# Minibinder mutants against the heme exporter protein CcmA

Target, the heme ABC exporter ATP-binding protein CcmA from Sphingomonas: MLFSGVSFDLQSGDAAVVTGPNGVGKSSLIRIAASLLAPFEGSVTCDTAQALLTEASALDPDRTLIAALRFWAALDDKPVANTRIARALSALDLNALADIPVRLLSTGQRRRASIARVAASGAPVWLLDEPANGLDTVSIARLETLIAEHRATGGIALVATHLPLAIPHAQEIAL

Starting binder, 64 residues: QLRVDASHPDNKESELEFIYNYGKMLIDKRVRHLGKEYGLSEEEVERLRRERIEELEEIIKKLQ

The two are predicted to dock like this:
């Protein structure tokens, strides 16, 4: 058992940051919050759509970046995915790469693309597993801005990170 | 609202298994919504689900 008795409640606009050593269970807490891993004890409730950032890329390596993003965006129940994708590409400085196959992107470009997939989802709840990994300083600032803008619209962010991220007024969940 | 009250389970799921289960969850929700919105039969809903799942499986294979 990596942790016990973790309890928190996030309302519209709230954020939480899950901290602790690697291997302490940060990714497992993210998966529990996503209802993709049953907790040993306790429960999870979430009454709105969620988008999940995983450590590994989920983008089809053979498709262009924009086509790979469209696969995931089409699974959202909101019909106007192209506008959300365009905004996400711009926010993460990916416009010039839209027509490039994902397999040809650098590691950092793929990481930004994975974040763009979450941003394009339209989901009110973001579950972000180590989102700053593989990002340079400029891209970390873009991520922080993206999270802040999400929260300003009433979105929720749960962020597991061992790297510093500026997320004002976030609840800390130390594991 | 997101509410969590939890202890860590003893469960070992690979990262690709996790991505697959996440994609399946989204596909199930989307196809159910389309079925409701367009009045699709159960057979039509299952066909759409299978098509999306097959596409997801191909992506997962490429990520290995």
């Amino acid at each position: 058992m990596l942790f016990s008795g973790v309890s928190f409640d996030l309302q519209s606009g709230d954020a939480a940051v899950v901290t602790g050593p690697n291997g302490v269970g940060k990714s497992s807490l993210i998966r529990i919050a996503a209802s993709l891993l049953a907790p040993f004890e306790g429960s999870v409730t979430c009454d709105t759509a969620q988008a999940l950032l995983t450590e590994a890329s989920a983008l089809d390596p053979d498709r262009t970046l924009i086509a790979a993003l469209r696969f995931w965006a089409a699974l959202d129940d909101k019909p106007v995915a192209n506008t959300r994708i365009a905004r996400a590409l711009s926010a993460l400085d990916l416009n010039a790469l839209a027509d490039i196959p994902v397999r040809l992107l650098s590691t950092g470009q793929r990481r930004r693309a994975s974040i763009a997939r979450v941003a394009a989802s339209g989901a009110p709840v973001w579950l972000l597993d180590e989102p700053a990994n593989g990002l340079d300083t400029v891209s970390i600032a873009r991520l922080e801005t993206l999270i802040a803008e999400h929260r300003a619209t009433g979105g929720i962010a749960l962020v597991a990170t061992h790297l510093p991220l500026a997320i004002p007024h976030a609840q800390e969940i130390a594991l | 609202q997101l509410r969590v009250d939890a202890s860590h389970p003893d469960n070992k799921e690979s990262e690709l298994e996790f991505i697959y289960n996440y994609g399946k969850m989204l596909i199930d929700k989307r196809v159910r919504h389309l079925g409701k919105e367009y009045g699709l039969s159960e057979e039509e809903v299952e066909r759409l689900r299978r098509e999306r799942i097959e596409e997801l499986e191909e992506i997962i294979k490429k990520l290995q």

The binder's N-terminal strand paired with target strands around F8, L10 and T45, and the following loop lay over target I32 and L37. Its first helix ran past target R31, L36 and L52 toward W72 and L75, while its second met target F71 and the A58 to R63 loop. All structures and effects on binding were computed, not measured. Mutated positions belong to the binder, and each mutant was built on and compared with the running best, initially the starting design.

## 1. Positions 15 and 26

With E to D at position 15 and L to F at position 26, the mutant ranked far worse. In the first helix, E15 had formed a salt bridge with target R31, and L26 had rested against target W72 and L75. No reliable binding arrangement emerged, leaving the cause unresolved.

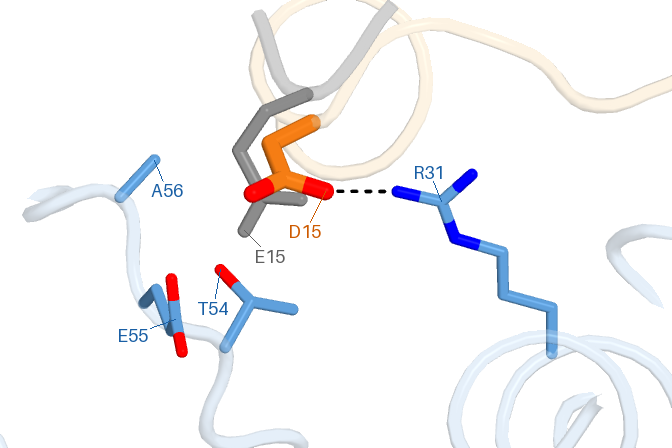
E to D at position 15 beside target R31, T54, E55 and A56, with the old side chain gray, the new one orange and target residues blue. The close-ups each come from a single predicted structure, whose polar contacts are dashed; the text counts only contacts that most of the models share.

## 2. Positions 13, 18 and 63

Combining E to Q at position 13, F to W at position 18 and L to F at position 63 ranked lower. W18 gained target L37 but lost L52 and T54, suggesting a poor fit for the larger ring. Q13 made no consistent contact, and F63 additionally reached target P61.

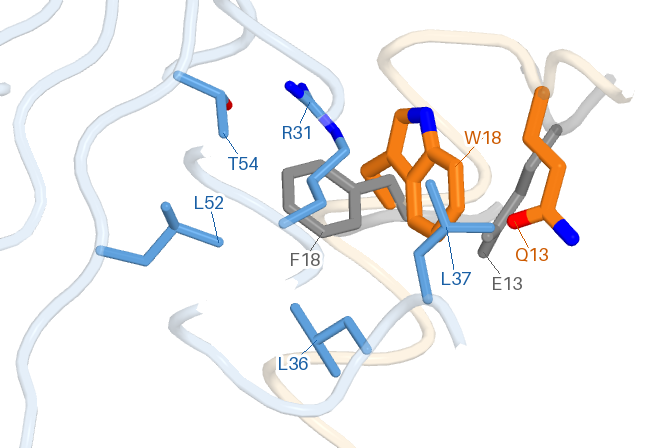
F to W at position 18 and E to Q at position 13, with target R31, L36, L37, L52 and T54.

## 3. Positions 13, 27 and 55

E to Y at position 13, I to F at position 27 and E to Q at position 55 were together predicted to be severely damaging. Y13 stayed peripheral, F27 traded target L75 for F71 and W72, and neutral Q55 lost the salt bridge to target R63. Either loss may have contributed.

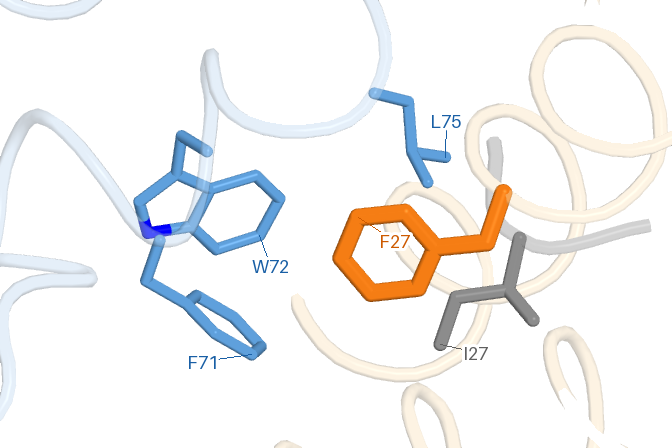
I to F at position 27, with target F71, W72 and L75.

## 4. Positions 18, 59 and 63

The mutant carrying F to R at position 18, I to Y at position 59 and L to V at position 63 ranked far lower. The original nonpolar side chains had touched target L36, F71 and A58, respectively. Placing a charge beside L36 may have been costly, but the binder could not be positioned reliably.

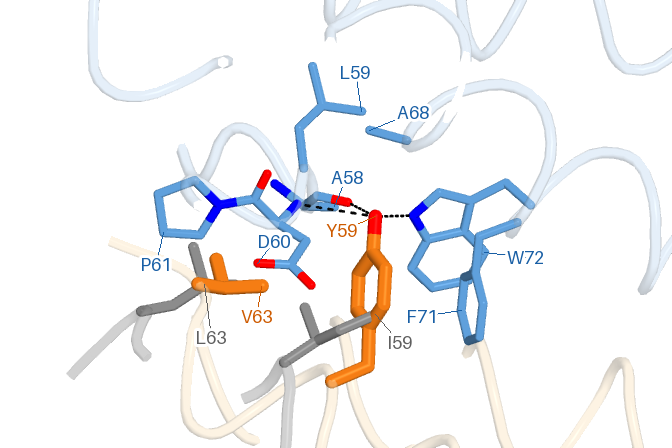
I to Y at position 59 and L to V at position 63, with target A58, D60, P61 and F71.

## 5. Positions 18 and 19

F to Q at position 18 with I to T at position 19 was predicted to destabilize the complex. Q18 hydrogen-bonded to target R31 and T19 to target T54, but their contacts with target L36, L52 and A56 disappeared. The new bonds apparently did not repay the loss of nonpolar character.

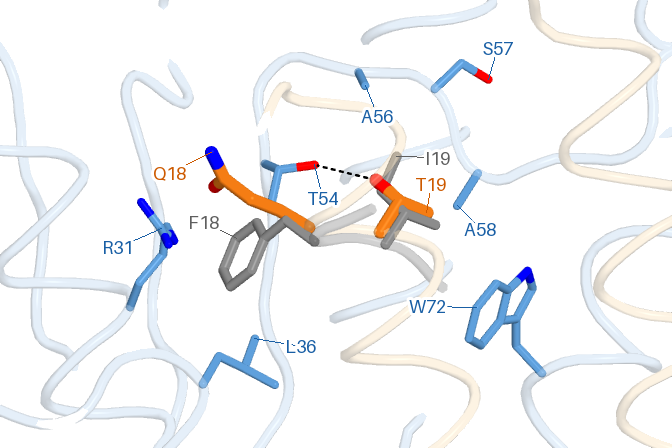
F to Q at position 18 and I to T at position 19, with target R31, L36, T54 and A56.

## 6. Positions 15 and 30

E to D at position 15 with R to F at position 30 was predicted to be tolerated, leaving the rank about level, and was not retained. D15 preserved the salt bridge to target R31. F30 kept target L75 but lost the hydrogen bond to the target A74 backbone. This made F26 the likelier problem in mutant 1.

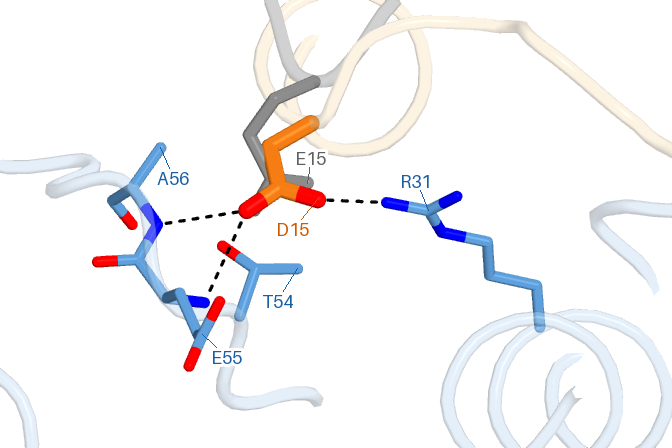
E to D at position 15, with target R31, T54, E55 and A56.

## 7. Positions 1 and 19

After Q to E at position 1 and I to R at position 19, the design ranked much worse. Q1 had lain beside target Q11 and D47, and I19 against target T54, A56 and A58. Charge may suit neither setting, although no dependable model of the complex was obtained.

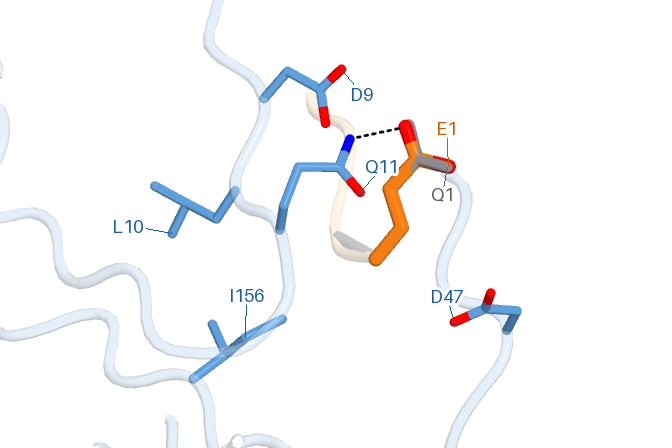
Q to E at position 1, with target D9, Q11 and D47.

## 8. Positions 9 and 30

P to F at position 9 plus R to Y at position 30 ranked lower. F9 left target I32, L37 and P39, touching M1 and F40 instead, perhaps because it was too bulky for the proline's niche. Y30, like F30, lost the bond to the target A74 backbone.

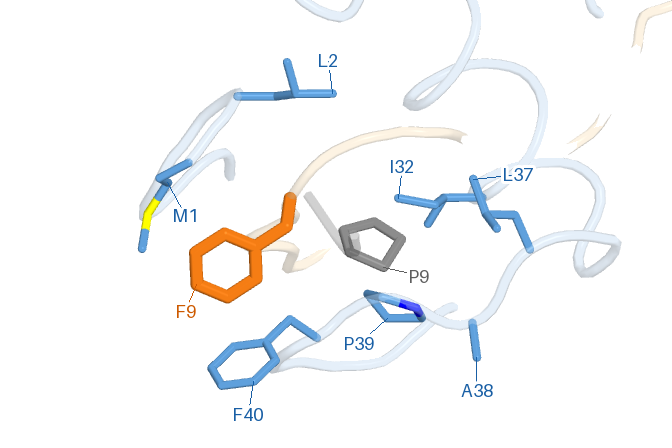
P to F at position 9, with target M1, I32, L37, P39 and F40.

## 9. Position 63

On its own, L to M at position 63 was predicted to be damaging. Both side chains touched target A58 from the end of the second helix, so the contacts did not explain the decline.

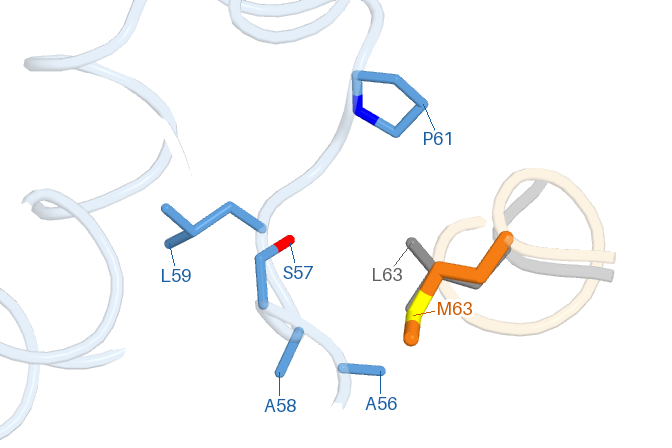
L to M at position 63, with target A58 and P61.

## 10. Positions 22, 30 and 59

Y to L at position 22, R to Y at position 30 and I to D at position 59 jointly ranked worse. L22 kept target L36 but lost W72 and L52, including the backbone hydrogen bond that leucine's side chain cannot make. Y30 shifted to target F71. D59 disengaged, possibly repelled by target D60.

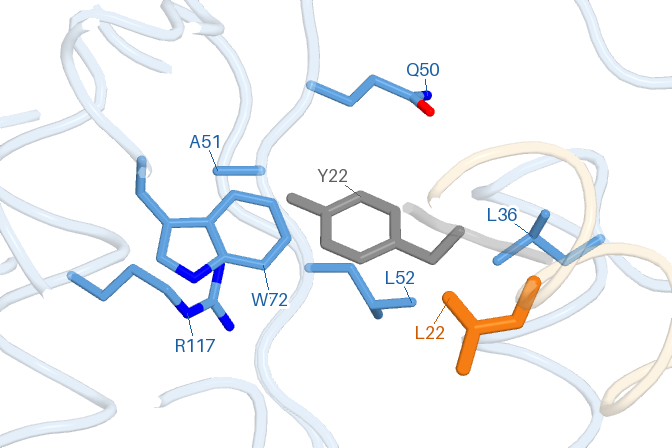
Y to L at position 22, with target L36, L52 and W72.

## 11. Position 13

E to L at position 13 ranked better and became the running best. This loop residue had only grazed target R31 and L36, and leucine merely brushed R31. The contacts offered no clear reason for the gain.

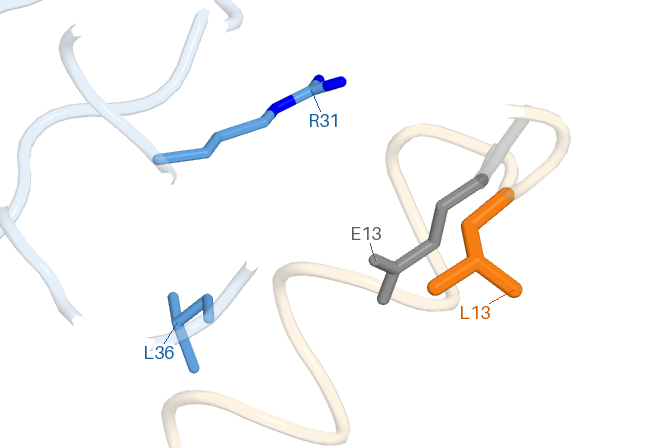
E to L at position 13, with target R31 and L36.

## 12. Positions 1, 52 and 56

Q to V at position 1, R to P at position 52 and L to F at position 56 left the rank essentially unchanged and were not carried forward. V1 still met target Q11 and D47, P52 remained marginal, and F56 kept target F71 and W72, consistent with the neutral result.

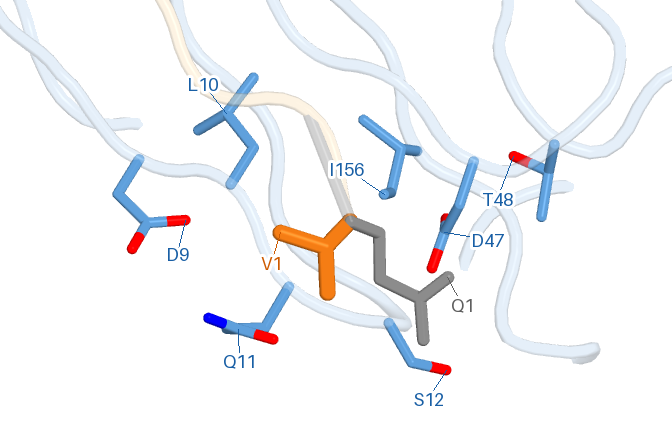
Q to V at position 1, with target Q11 and D47.

## 13. Positions 6, 22 and 59

A to F at position 6, Y to L at position 22 and I to F at position 59 were predicted to destabilize the complex greatly. Strand residue A6 had sat against target I32, where a ring might not fit, and the tyrosine that met target L52 was again removed. Without a trustworthy bound structure, the cause remained uncertain.

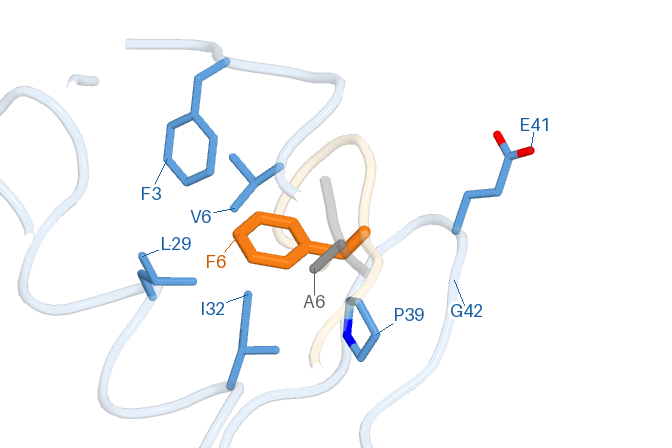
A to F at position 6, with target V6, I32 and P39.

## 14. Positions 18 and 25

F to L at position 18 with M to R at position 25 was predicted to be advantageous, and the mutant became the running best. In the previous best, F18 had touched target R31, L36 and L37; L18 exchanged L37 for L52 and T54. R25 kept target L36 and added a hydrogen bond to the target A34 backbone. Either mutation could have supplied the benefit.

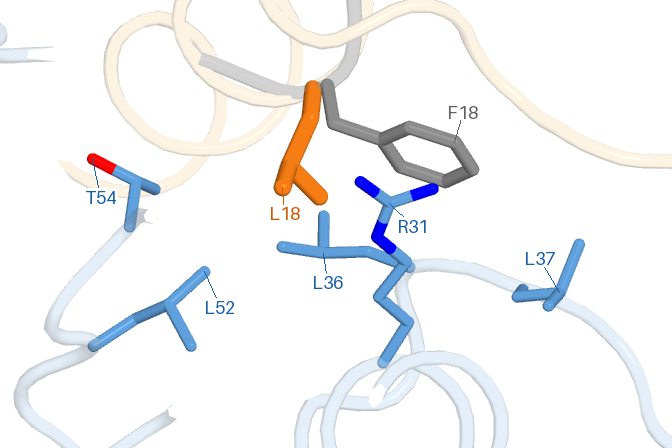
F to L at position 18, with target R31, L36, L37, L52 and T54.

## 15. Positions 9, 11 and 18

With P to A at position 9, N to D at position 11 and L to V at position 18, the mutant ranked higher and took over as the running best. N11 had only skimmed target L37, whereas D11 formed a salt bridge with target R31 and a hydrogen bond with target S28. A9 kept target I32 and L37, and V18 touched only R31. The new polar pairing plausibly outweighed the reduced packing, though it was not tested alone.

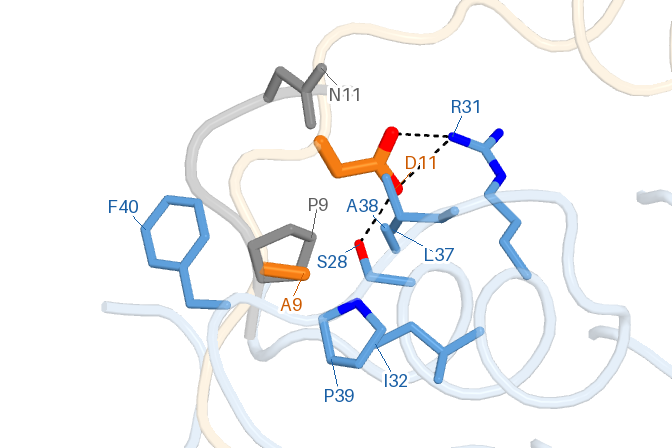
P to A at position 9 and N to D at position 11, with target S28, R31, I32 and L37.

## 16. Positions 15, 27 and 55

E to M at position 15, I to L at position 27 and E to D at position 55 together ranked worse. L27 still touched target L75, but uncharged M15 lost the salt bridge to target R31, and the shorter D55 no longer reached target R63. These lost charge pairs were the likely cost.

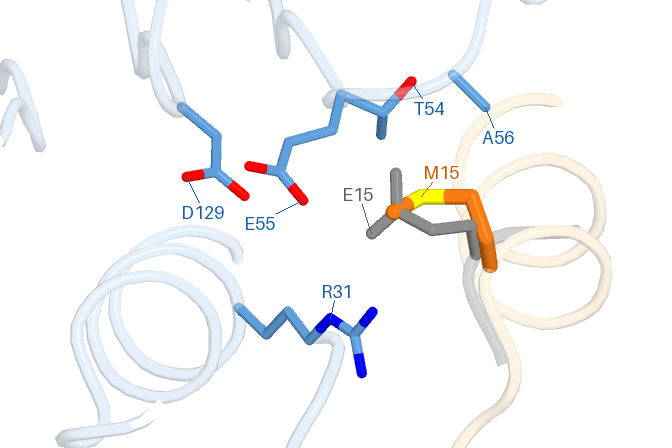
E to M at position 15, with target R31, T54, E55 and A56.

## 17. Position 26

L to D at position 26 was predicted to destabilize the complex. Leucine had nestled against target W72 and L75, which aspartate scarcely reached. A short, charged side chain probably suited this hydrophobic patch poorly.

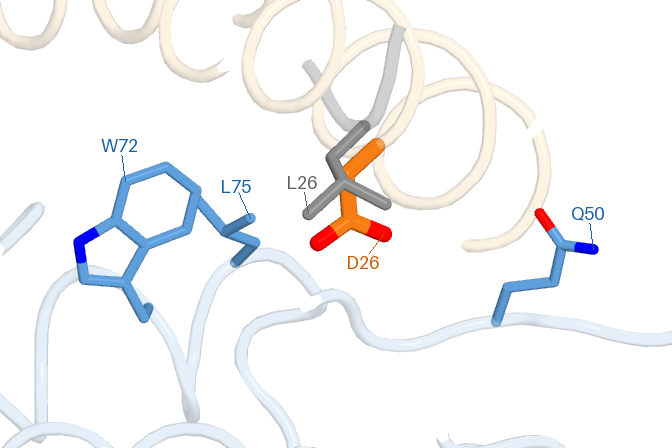
L to D at position 26, with target W72 and L75.

## 18. Position 62

K to A at position 62 ranked about the same and was not adopted. Alanine kept target P61 but lost the salt bridges to target D60 and D62, suggesting that these contributed little.

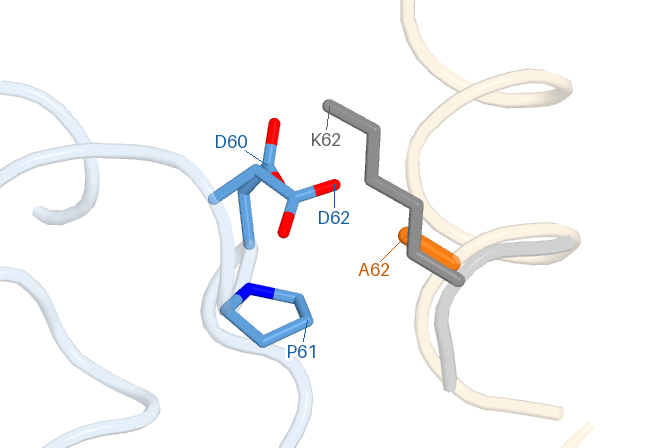
K to A at position 62, with target D60, P61 and D62.

## The final design

Mutant 15 was the overall best, ranking far better than the start with a confidently modelled interface. It carried P to A at position 9, N to D at position 11, E to L at position 13, F to V at position 18 and M to R at position 25.

Final binder: QLRVDASHADDKLSELEVIYNYGKRLIDKRVRHLGKEYGLSEEEVERLRRERIEELEEIIKKLQ

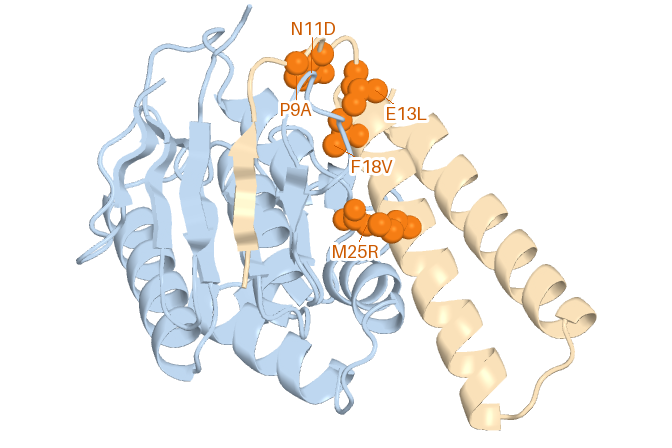
The whole final complex, with the target pale blue, the binder pale orange and side chains that differ from the start as orange spheres.

## What the target wants from a binder

The predictions favored an N-terminal strand paired with the target's strands, with small residues at binder positions 6 and 9 near target I32. They also favored acidic residues at positions 11 and 15 beside target R31, a glutamate at 55 long enough to reach target R63, leucine at 13, and arginine at 25 by the target A34 backbone. Nonpolar contact came from a modest aliphatic residue at 18 and from binder I19, Y22, L26, I27, L56, I59 and L63, largely around target A58, L52, F71, W72 and L75.

The predictions argued against polar or charged residues at 18, 19, 26 and 59, and against added rings at 6, 9, 26, 27 and 59, while position 62 could lose its charge. Most of these preferences came from combined mutations and remain inferences; only those for leucine at 13, 26 and 63 and the tolerance at 62 rested on single changes.